# Design review: a minibinder against an invasion associated locus B family protein

A phenylalanine on a β-strand, with tyrosines for neighbours, marked the site on this target, an invasion associated locus B family protein from Alphaproteobacteria. The binder was a helical miniprotein of 74 residues. All structures and binding changes were predicted by computation, and none was confirmed by measurement.

Target sequence: MRALAIAGALAVTGATGAGAEGTERLGQDNDWAAYAAENDGGKTCYTLSTPKDMAPKNVNRDPVYFFVTFRPKDKIRNQVSVIIGYPFKEGSTASVEIGASKFTLFTDDNKAWIDDVAEQDKLVAAMKAGATMTVSGTSHRGTNTSDKYSLSGISASLGRIAKACP

Starting binder: MRRKLKFKNKKAKEYYEKKYDMFEEYLSGGGDEELEQMIIADIFLFLLFSDQRDEMNEIFNEFMRLFYELKREQ

In silico complex, binder last:
Amino acid sequence: MRALAIAGALAVTGATGAGAEGTERLGQDNDWAAYAAENDGGKTCYTLSTPKDMAPKNVNRDPVYFFVTFRPKDKIRNQVSVIIGYPFKEGSTASVEIGASKFTLFTDDNKAWIDDVAEQDKLVAAMKAGATMTVSGTSHRGTNTSDKYSLSGISASLGRIAKACP
Amino acid sequence: MRRKLKFKNKKAKEYYEKKYDMFEEYLSGGGDEELEQMIIADIFLFLLFSDQRDEMNEIFNEFMRLFYELKREQ
């Protein structure tokens, strides 16, 4: 009895990007960039943008970002957060305005966020329906800032992170 | 060249050491807007979802000072 075995080789590629906990760029949709990151046993997907216009001008300011984040392990969707690029005035709040809609963010040091899930969902819905968004805050020194964001691409970018972090 | 940094928080030190290759890529002239966004977002979101929220501001500010210093040295 002759037995012929034909072994097919399937190449399995398991390579990730640089580093064991690297971040993958999912894509750019106009003014919004989407990423997926593996960190401490959890997948986090986020989209971010930077302001198109900042007031006042010509001040020393650290990087400024607006994030929307999904983290399925923790059942987090539409988590809105901001790095404002300065220390907020203690006890102050930040605000986000999109058309007639206005949202209040808690502040701590140089960060702002919303804790209420329903308010986060309303803000993200307003972002998907709007063209521009203004984030306002007050610095530790009393300077009022106004940062204007384009919402062009936000819906497509949110689609990317929803797909990557179902 | 690995920089010597002092961290008050052990988890911040461990995180920096895990991410050193990402910082090294930035230092070696890969400091474009995309890499900058990835570095800042990675630090911020790591801290936001960590169990070290009481120290979050100190750790974040130490990383942002490091990042700013490294960017200036480019």
């Amino acid at each position: 009895m002759r037995a012929l075995a034909i072994a097919g080789a399937l190449a399995v590629t398991g390579a990730t990007g640089a580093g064991a906990e690297g971040t993958e760029r999912l894509g750019q949709d106009n003014d919004w960039a989407a990423y997926a990151a593996e960190n401490d046993g959890g997948k986090t997907c986020y989209t971010l943008s930077t302001p198109k216009d900042m007031a006042p001008k010509n001040v020393n300011r650290d990087p400024v970002y607006f994030f929307v984040t999904f983290r399925p392990k923790d059942k987090i969707r539409n988590q809105v957060s901001v790095i404002i690029g300065y220390p907020f005035k203690e006890g102050s709040t930040a605000s986000v305005e999109i058309g007639a809609s206005k949202f209040t963010l808690f502040t701590d040091d140089n960060k702002a966020w919303i804790d209420d899930v329903a308010e986060q969902d309303k803000l993200v819905a307003a972002m998907k329906a709007g063209a521009t968004m203004t984030v306002s805050g007050t610095s530790h020194r009393g300077t009022n800032t106004s940062d204007k964001y384009s919402l062009s691409g936000i819906s497509a970018s949110l689609g990317r992170i929803a797909k990557a972090c179902p | 060249m690995r920089r010597k940094l002092k961290f008050k928080n052990k988890k911040a030190k461990e995180y920096y050491e895990k991410k050193y290759d990402m910082f090294e890529e930035y230092l070696s002239g890969g400091g474009d807007e995309e890499l900058e966004q990835m570095i800042i977002a990675d630090i911020f979101l790591f801290l936001l979802f960590s169990d070290q929220r009481d120290e979050m501001n100190e750790i974040f500010n130490e990383f942002m000072r490091l990042f700013y210093e490294l960017k200036r040295e480019q």

That phenylalanine, target F67, lay under binder helix 2. From this helix, A41 touched target Y46 and F67, while F44 reached target F67, S81, I83 and K111. Binder helix 3 added hydrogen bonds to the target's D108–K111 stretch. Each candidate was built from and compared with the template, meaning the best design so far, which was initially the starting binder.

## 1. M38→E/M64→A

Binder M38, in helix 2, rested against target T23 and Y35, and M64, in helix 3, against target P63. In the M38→E/M64→A variant, predicted recognition of the target was far poorer. No reliable pose emerged. A charge against a tyrosine ring and a shortened side chain beside a proline could each have cost nonpolar packing.

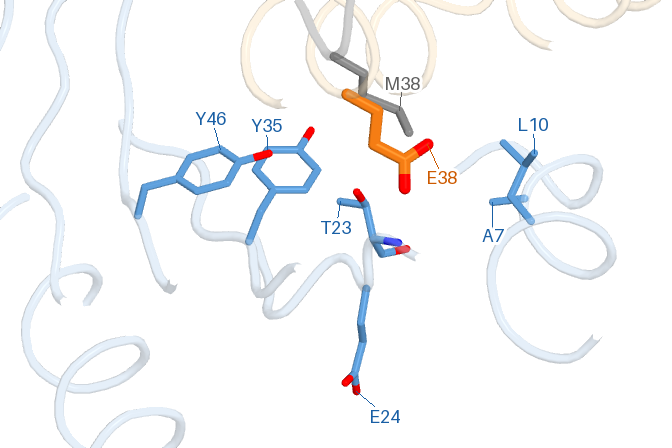
M38→E near target T23, Y35 and Y46, with the old side chain in gray, the new one in orange and target residues in blue. Throughout, dashed lines are the polar contacts of just the one model drawn; a bond that most other predictions lack is treated as absent in the text.

## 2. K18→P/A41→K/L45→M

Binder K18, in helix 1, formed a salt bridge with target E21, while A41 touched target Y46 and F67, and L45 also met Y46. This candidate was predicted to bind far worse, and it could not be placed with confidence. Proline may have disrupted helix 1, or lysine may have been too long and charged for the alanine's space.

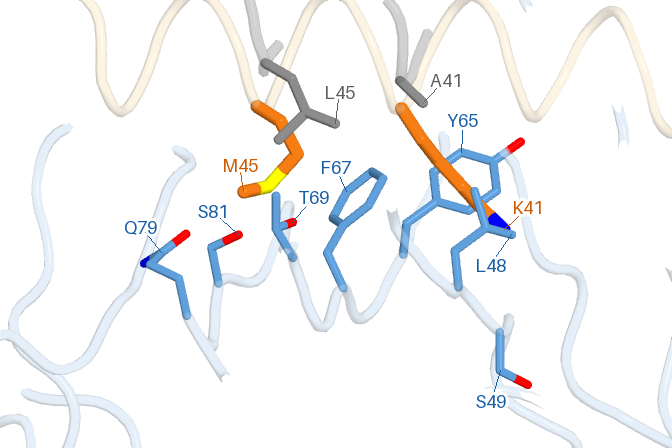
A41→K and L45→M, laid onto the template's pose, near target Y65, F67 and T69.

## 3. E36→Y/D42→L

Both acids sat in binder helix 2, where E36 grazed target P63 and Y65, and D42 grazed target T23, N39 and Y46. With E36→Y/D42→L, computed affinity fell sharply. The resulting pose was uncertain, and such faint original contacts did not explain the loss.

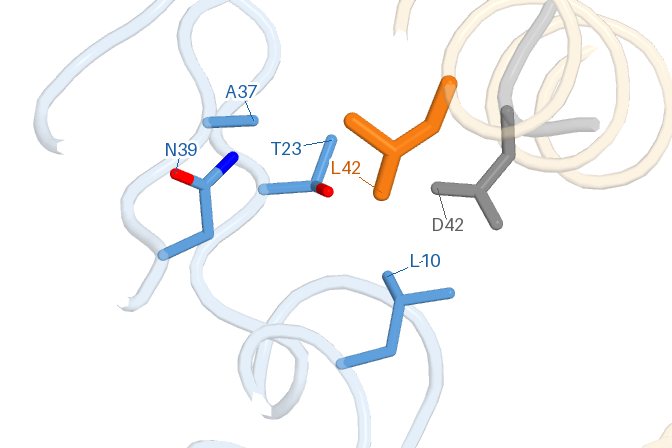
D42→L beside target T23, A37 and N39.

## 4. Y15→Q/F49→L/M56→L

Binder Y15, in helix 1, had no persistent target contact. F49, in helix 2, lay against target T69, R71 and I76, and M56, in helix 3, against target K111. Together the mutations hurt predicted binding and left no dependable pose. Leucine may have covered less surface than the ring at 49, or losing Y15 may have loosened the binder's own fold.

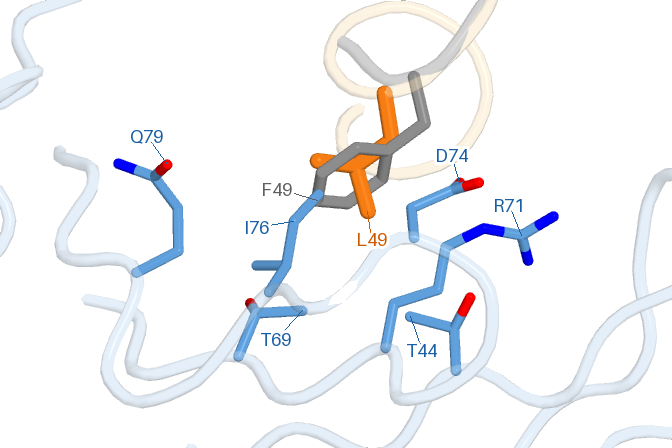
F49→L among target T69, R71, I76 and Q79.

## 5. Q37→G/L45→I/F60→R

Binder Q37 hydrogen-bonded to target Y35 and leaned on target L48 and Y65. L45 touched target Y46, and F60, in helix 3, covered target I83 and N110. Modelled recognition was far poorer in this variant, with no trustworthy complex. Glycine and β-branched isoleucine both suit a helix less well than the residues they replaced, and arginine put a charge at a largely nonpolar contact. Any of these could have contributed.

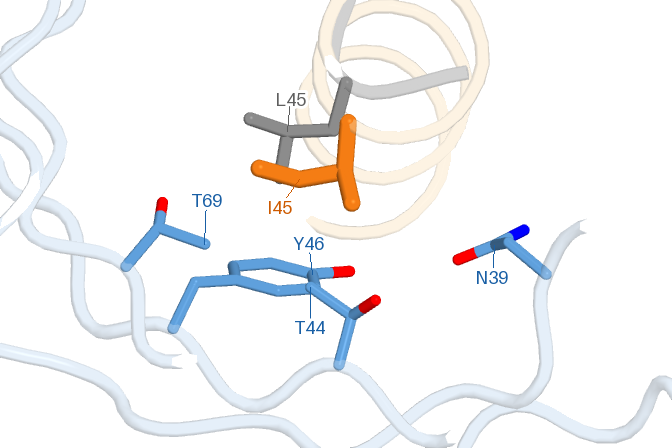
L45→I near target T44, Y46 and T69.

## 6. M38→I/D42→L

Binder M38 packed against target T23 and Y35, and D42, one turn along, brushed target T23, N39 and Y46. The pair of mutations was predicted to bind the target much worse, and the pose was unresolved. D42→L had now appeared in two large losses, which cast suspicion on it, but it was never tested alone.

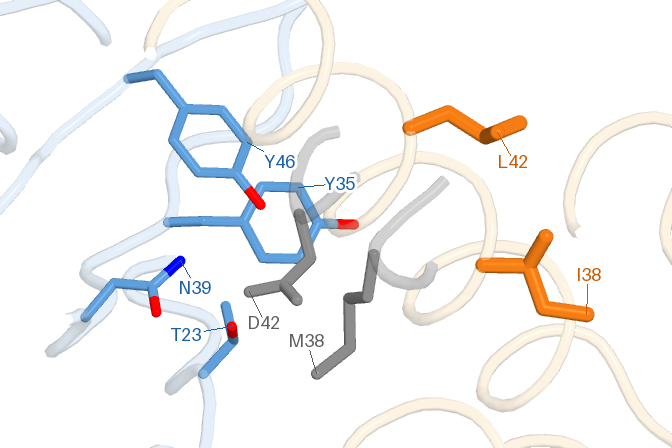
M38→I and D42→L, laid onto the template's pose, with target T23, Y35, N39 and Y46.

## 7. F44→Y/L48→M/N57→E

Binder F44 nestled among target F67, S81, I83 and K111, and binder L48 skimmed target Q79 and S81. N57, in helix 3, hydrogen-bonded to target D108 and K111 and touched D109. With these mutations, expected affinity dropped steeply, and no clear placement was found. The tyrosine hydroxyl may have been buried without a partner, or the target's aspartates may have repelled the glutamate.

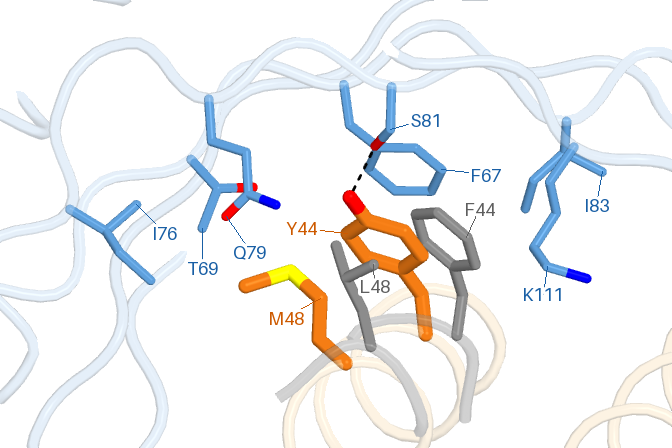
F44→Y and L48→M facing target F67, Q79, S81, I83 and K111.

## 8. F46→L/N57→W

Binder F46, in helix 2, made only glancing contact with target N39 and D40, whereas N57 bonded to target D108 and K111. The combination weakened predicted binding, leaving no reliable contacts to inspect. A bulky tryptophan probably could not reproduce the small amide's hydrogen bonds, though its effect was not isolated.

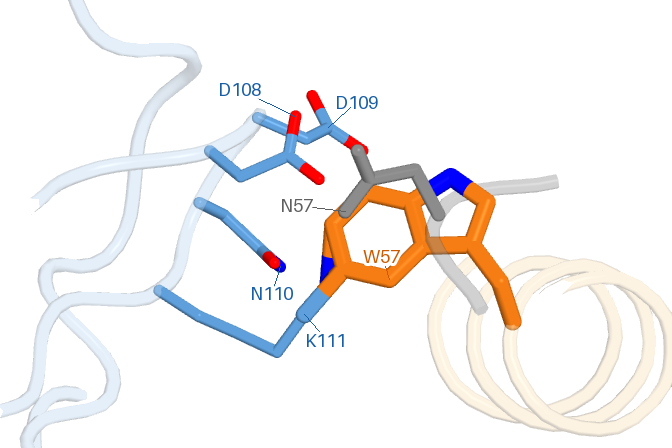
N57→W beside target D108, D109, N110 and K111.

## 9. A41→I/F49→M

Binder A41 sat against target Y46 and F67, and F49 against target T69, R71 and I76. In the A41→I/F49→M variant, computed recognition was far poorer, and the binding mode was uncertain. Isoleucine kept position 41 nonpolar, so crowding was a plausible cause, as was the loss of the ring at 49.

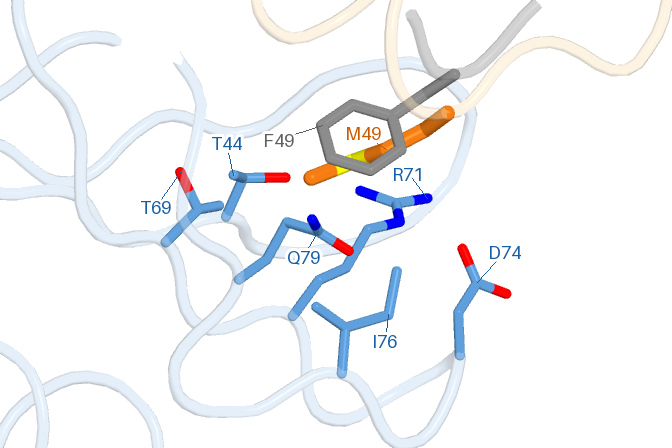
F49→M near target T69, R71 and I76.

## 10. E34→D/A41→E/F46→M

Binder E34, in helix 2, formed a salt bridge with target R25. A41 faced target Y46 and F67, and F46 grazed target N39 and D40. This candidate was predicted to bind far worse and gave no credible pose. Lysine, isoleucine and glutamate at 41 had all accompanied large losses, consistent with a tight space, although each came with other mutations. The shorter aspartate may also have struggled to reach R25.

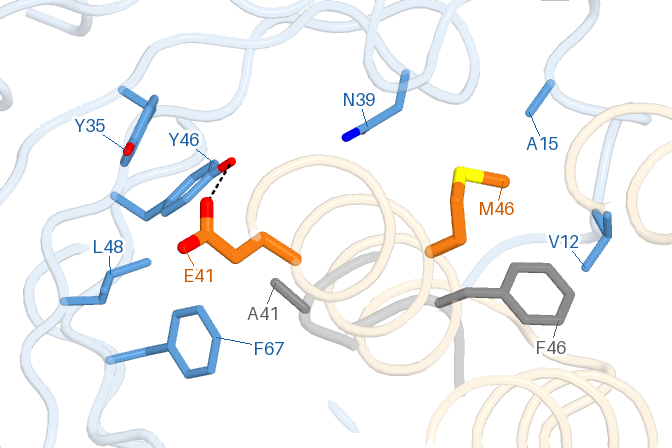
A41→E and F46→M with target Y35, N39, Y46 and F67.

## 11. M56→F/F60→K

In binder helix 3, M56 touched target K111, and F60 touched target I83 and N110. With M56→F/F60→K, predicted affinity fell, and the complex was poorly defined. Like arginine earlier, lysine at 60 may have been a poor cover for I83 and an unwelcome charge near K111. The starting binder remained the template.

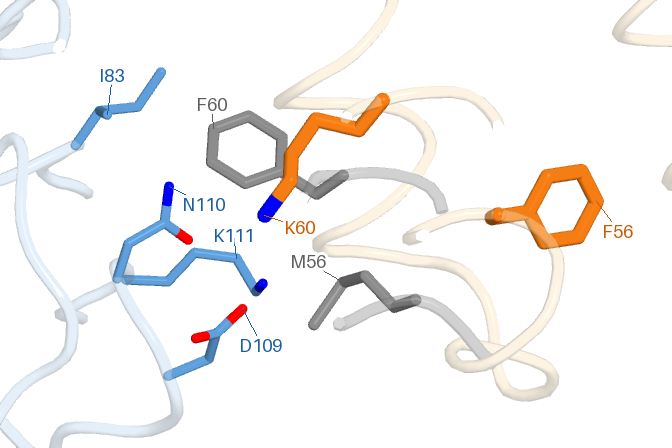
M56→F and F60→K near target I83, N110 and K111.

## 12. E34→S/I40→F/F49→P

Along binder helix 2, E34 paired with target R25, I40 lay on target P63 and Y65, and F49 met target T69, R71 and I76. These mutations badly hurt modelled binding, and no convincing pose remained. Serine could not keep the salt bridge, phenylalanine may have crowded its neighbours, and proline probably strained the helix.

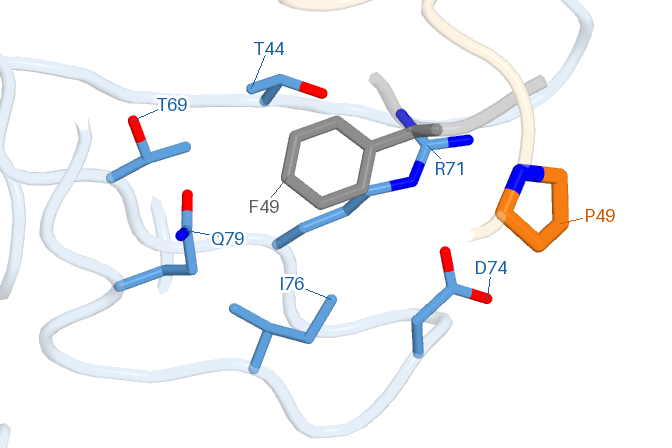
F49→P, laid onto the template's pose, near target T69, R71 and I76.

## 13. F49→Y

This mutation added a hydroxyl to the binder ring that rested on target T69, R71 and I76. In the F49→Y variant, predicted recognition was better. The pose shifted, and Y49 kept those contacts while gaining a hydrogen bond to target Q79. Tyrosine probably suited this mixed patch by offering both a packing surface and a polar tip. The candidate became the template.

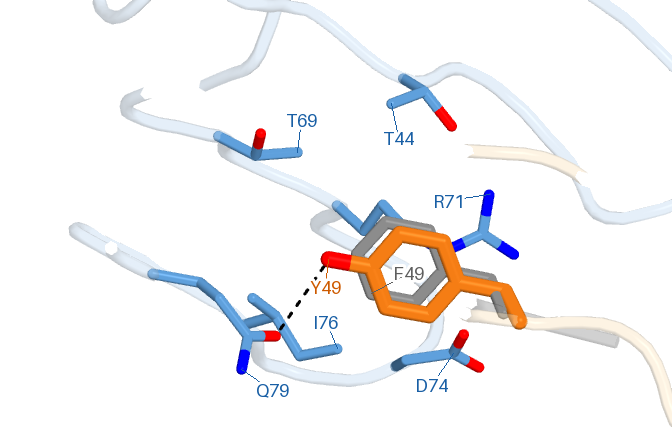
F49→Y among target T69, R71, I76 and Q79.

## 14. M22→S

Binder M22, in helix 1, had no lasting contact with the target. The serine variant was predicted to bind far worse. The pose moved and S22 just brushed target E21, which did not explain so large a loss. Methionine may have supported the packing of the binder's own helices. The template kept M22.

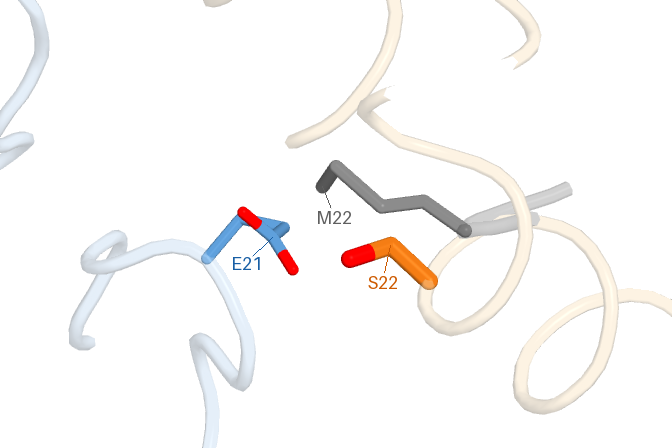
M22→S near target E21, with the template laid onto the new pose.

## 15. Y49→E/Y68→W

Binder Y49 lay on target T69, R71 and I76 and bonded to Q79. Y68, in helix 3, packed along the target's N60–D62 loop and hydrogen-bonded to N60. With Y49→E/Y68→W, computed affinity stayed about where it was.

In a shifted pose, E49 traded the tyrosine's contacts for a salt bridge with target R71, though close to the like charge of target D74. W68 touched target N60 and D62 without the hydrogen bond, and binder D42 gained one to target T23. Gains and losses may have cancelled. Neither mutation was carried forward.

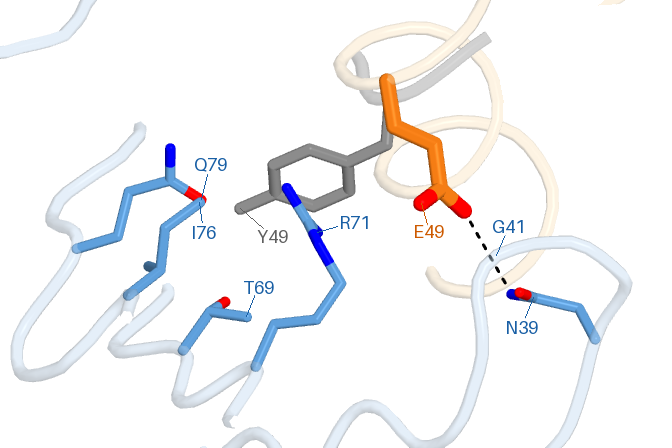
Y49→E near target T69, R71, I76 and Q79.

## 16. L47→Y/R72→K

Binder L47, in helix 2, leaned on target K111, while R72, in helix 3, had no regular target partner. The pair helped predicted binding. Y47 kept the K111 contact and added a hydrogen bond to target D108, while K72 remained unengaged. The new bond was the likelier explanation, although the mutations were not tested separately. Both entered the template.

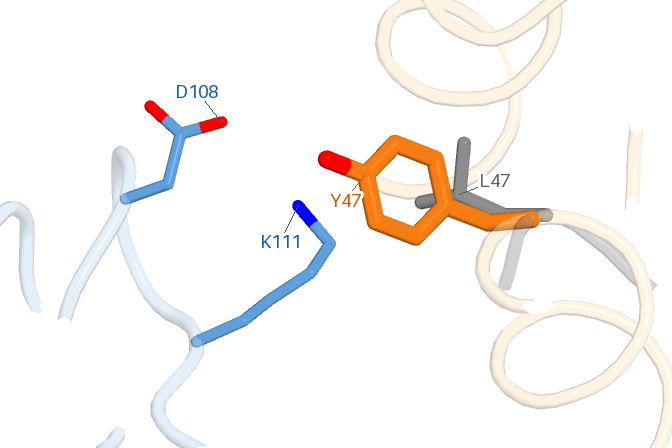
L47→Y beside target D108 and K111.

## 17. K19→L/Q37→E/F46→S

Binder K19, in helix 1, grazed target A20. Q37 hydrogen-bonded to target Y35 and packed against Y35, L48 and Y65 on the target, while F46 had no stable contact in this template. In this variant, modelled recognition was better.

E37 kept the glutamine's contacts, L19 and S46 made no steady ones, and binder K18 lost its salt bridge to target E21, so the contacts did not account for the gain. A carboxylate may have accepted the hydrogen bond from Y35 more strongly, but that was conjecture. All three mutations were kept.

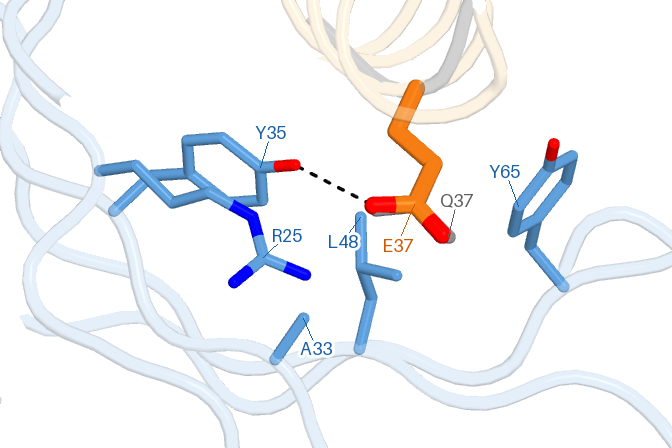
Q37→E with target R25, Y35, L48 and Y65.

## The resulting design

Candidate 17 was the best overall and was predicted to bind far better than the start. It carried K19→L/Q37→E/F46→S/L47→Y/F49→Y/R72→K, and its interface was modelled with confidence.

Final binder: MRRKLKFKNKKAKEYYEKLYDMFEEYLSGGGDEELEEMIIADIFLSYLYSDQRDEMNEIFNEFMRLFYELKKEQ

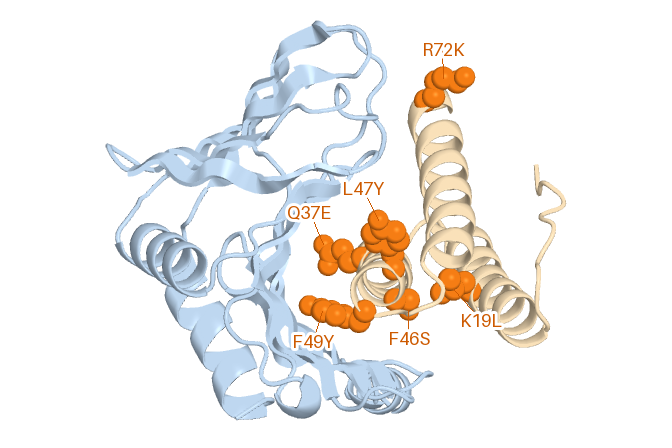
The whole final complex, with the target in pale blue, the binder in pale orange and side chains that differ from the start as orange spheres.

## What this target wanted from a binder

The predictions favored a helix with a closely fitted nonpolar face across the target's strands. Binder M38, I40, A41, F44 and L45 covered target Y35, Y46, Y65 and F67, with alanine apparently suiting the limited room at 41. From helix 3, F60 covered target I83, while binder M64 and F67 met target P63.

Around that core, the favored design used tyrosines that could both pack and hydrogen-bond: Y47 to target D108, Y49 to target Q79 and Y68 to target N60. Only F49→Y was isolated as a gain, and glutamate at 49 was tolerated alongside Y68→W. Binder glutamates E34, E36 and E37 engaged target R25, Y65 and Y35, respectively, and the small amides N57 and N61 bonded to target D109–K111. The ring at binder position 46 and the K18 salt bridge appeared dispensable.

The predictions disfavored candidates with larger residues at 41, positive charge at 60, leucine at 42, replacements for M38 or N57, or proline or glycine within the helices, although all these warnings came from combined mutations. The one isolated loss was M22→S. That methionine had no steady target contact when tested and rested on target E21 in the final model, so the predictions favored keeping it despite its modest place at the interface.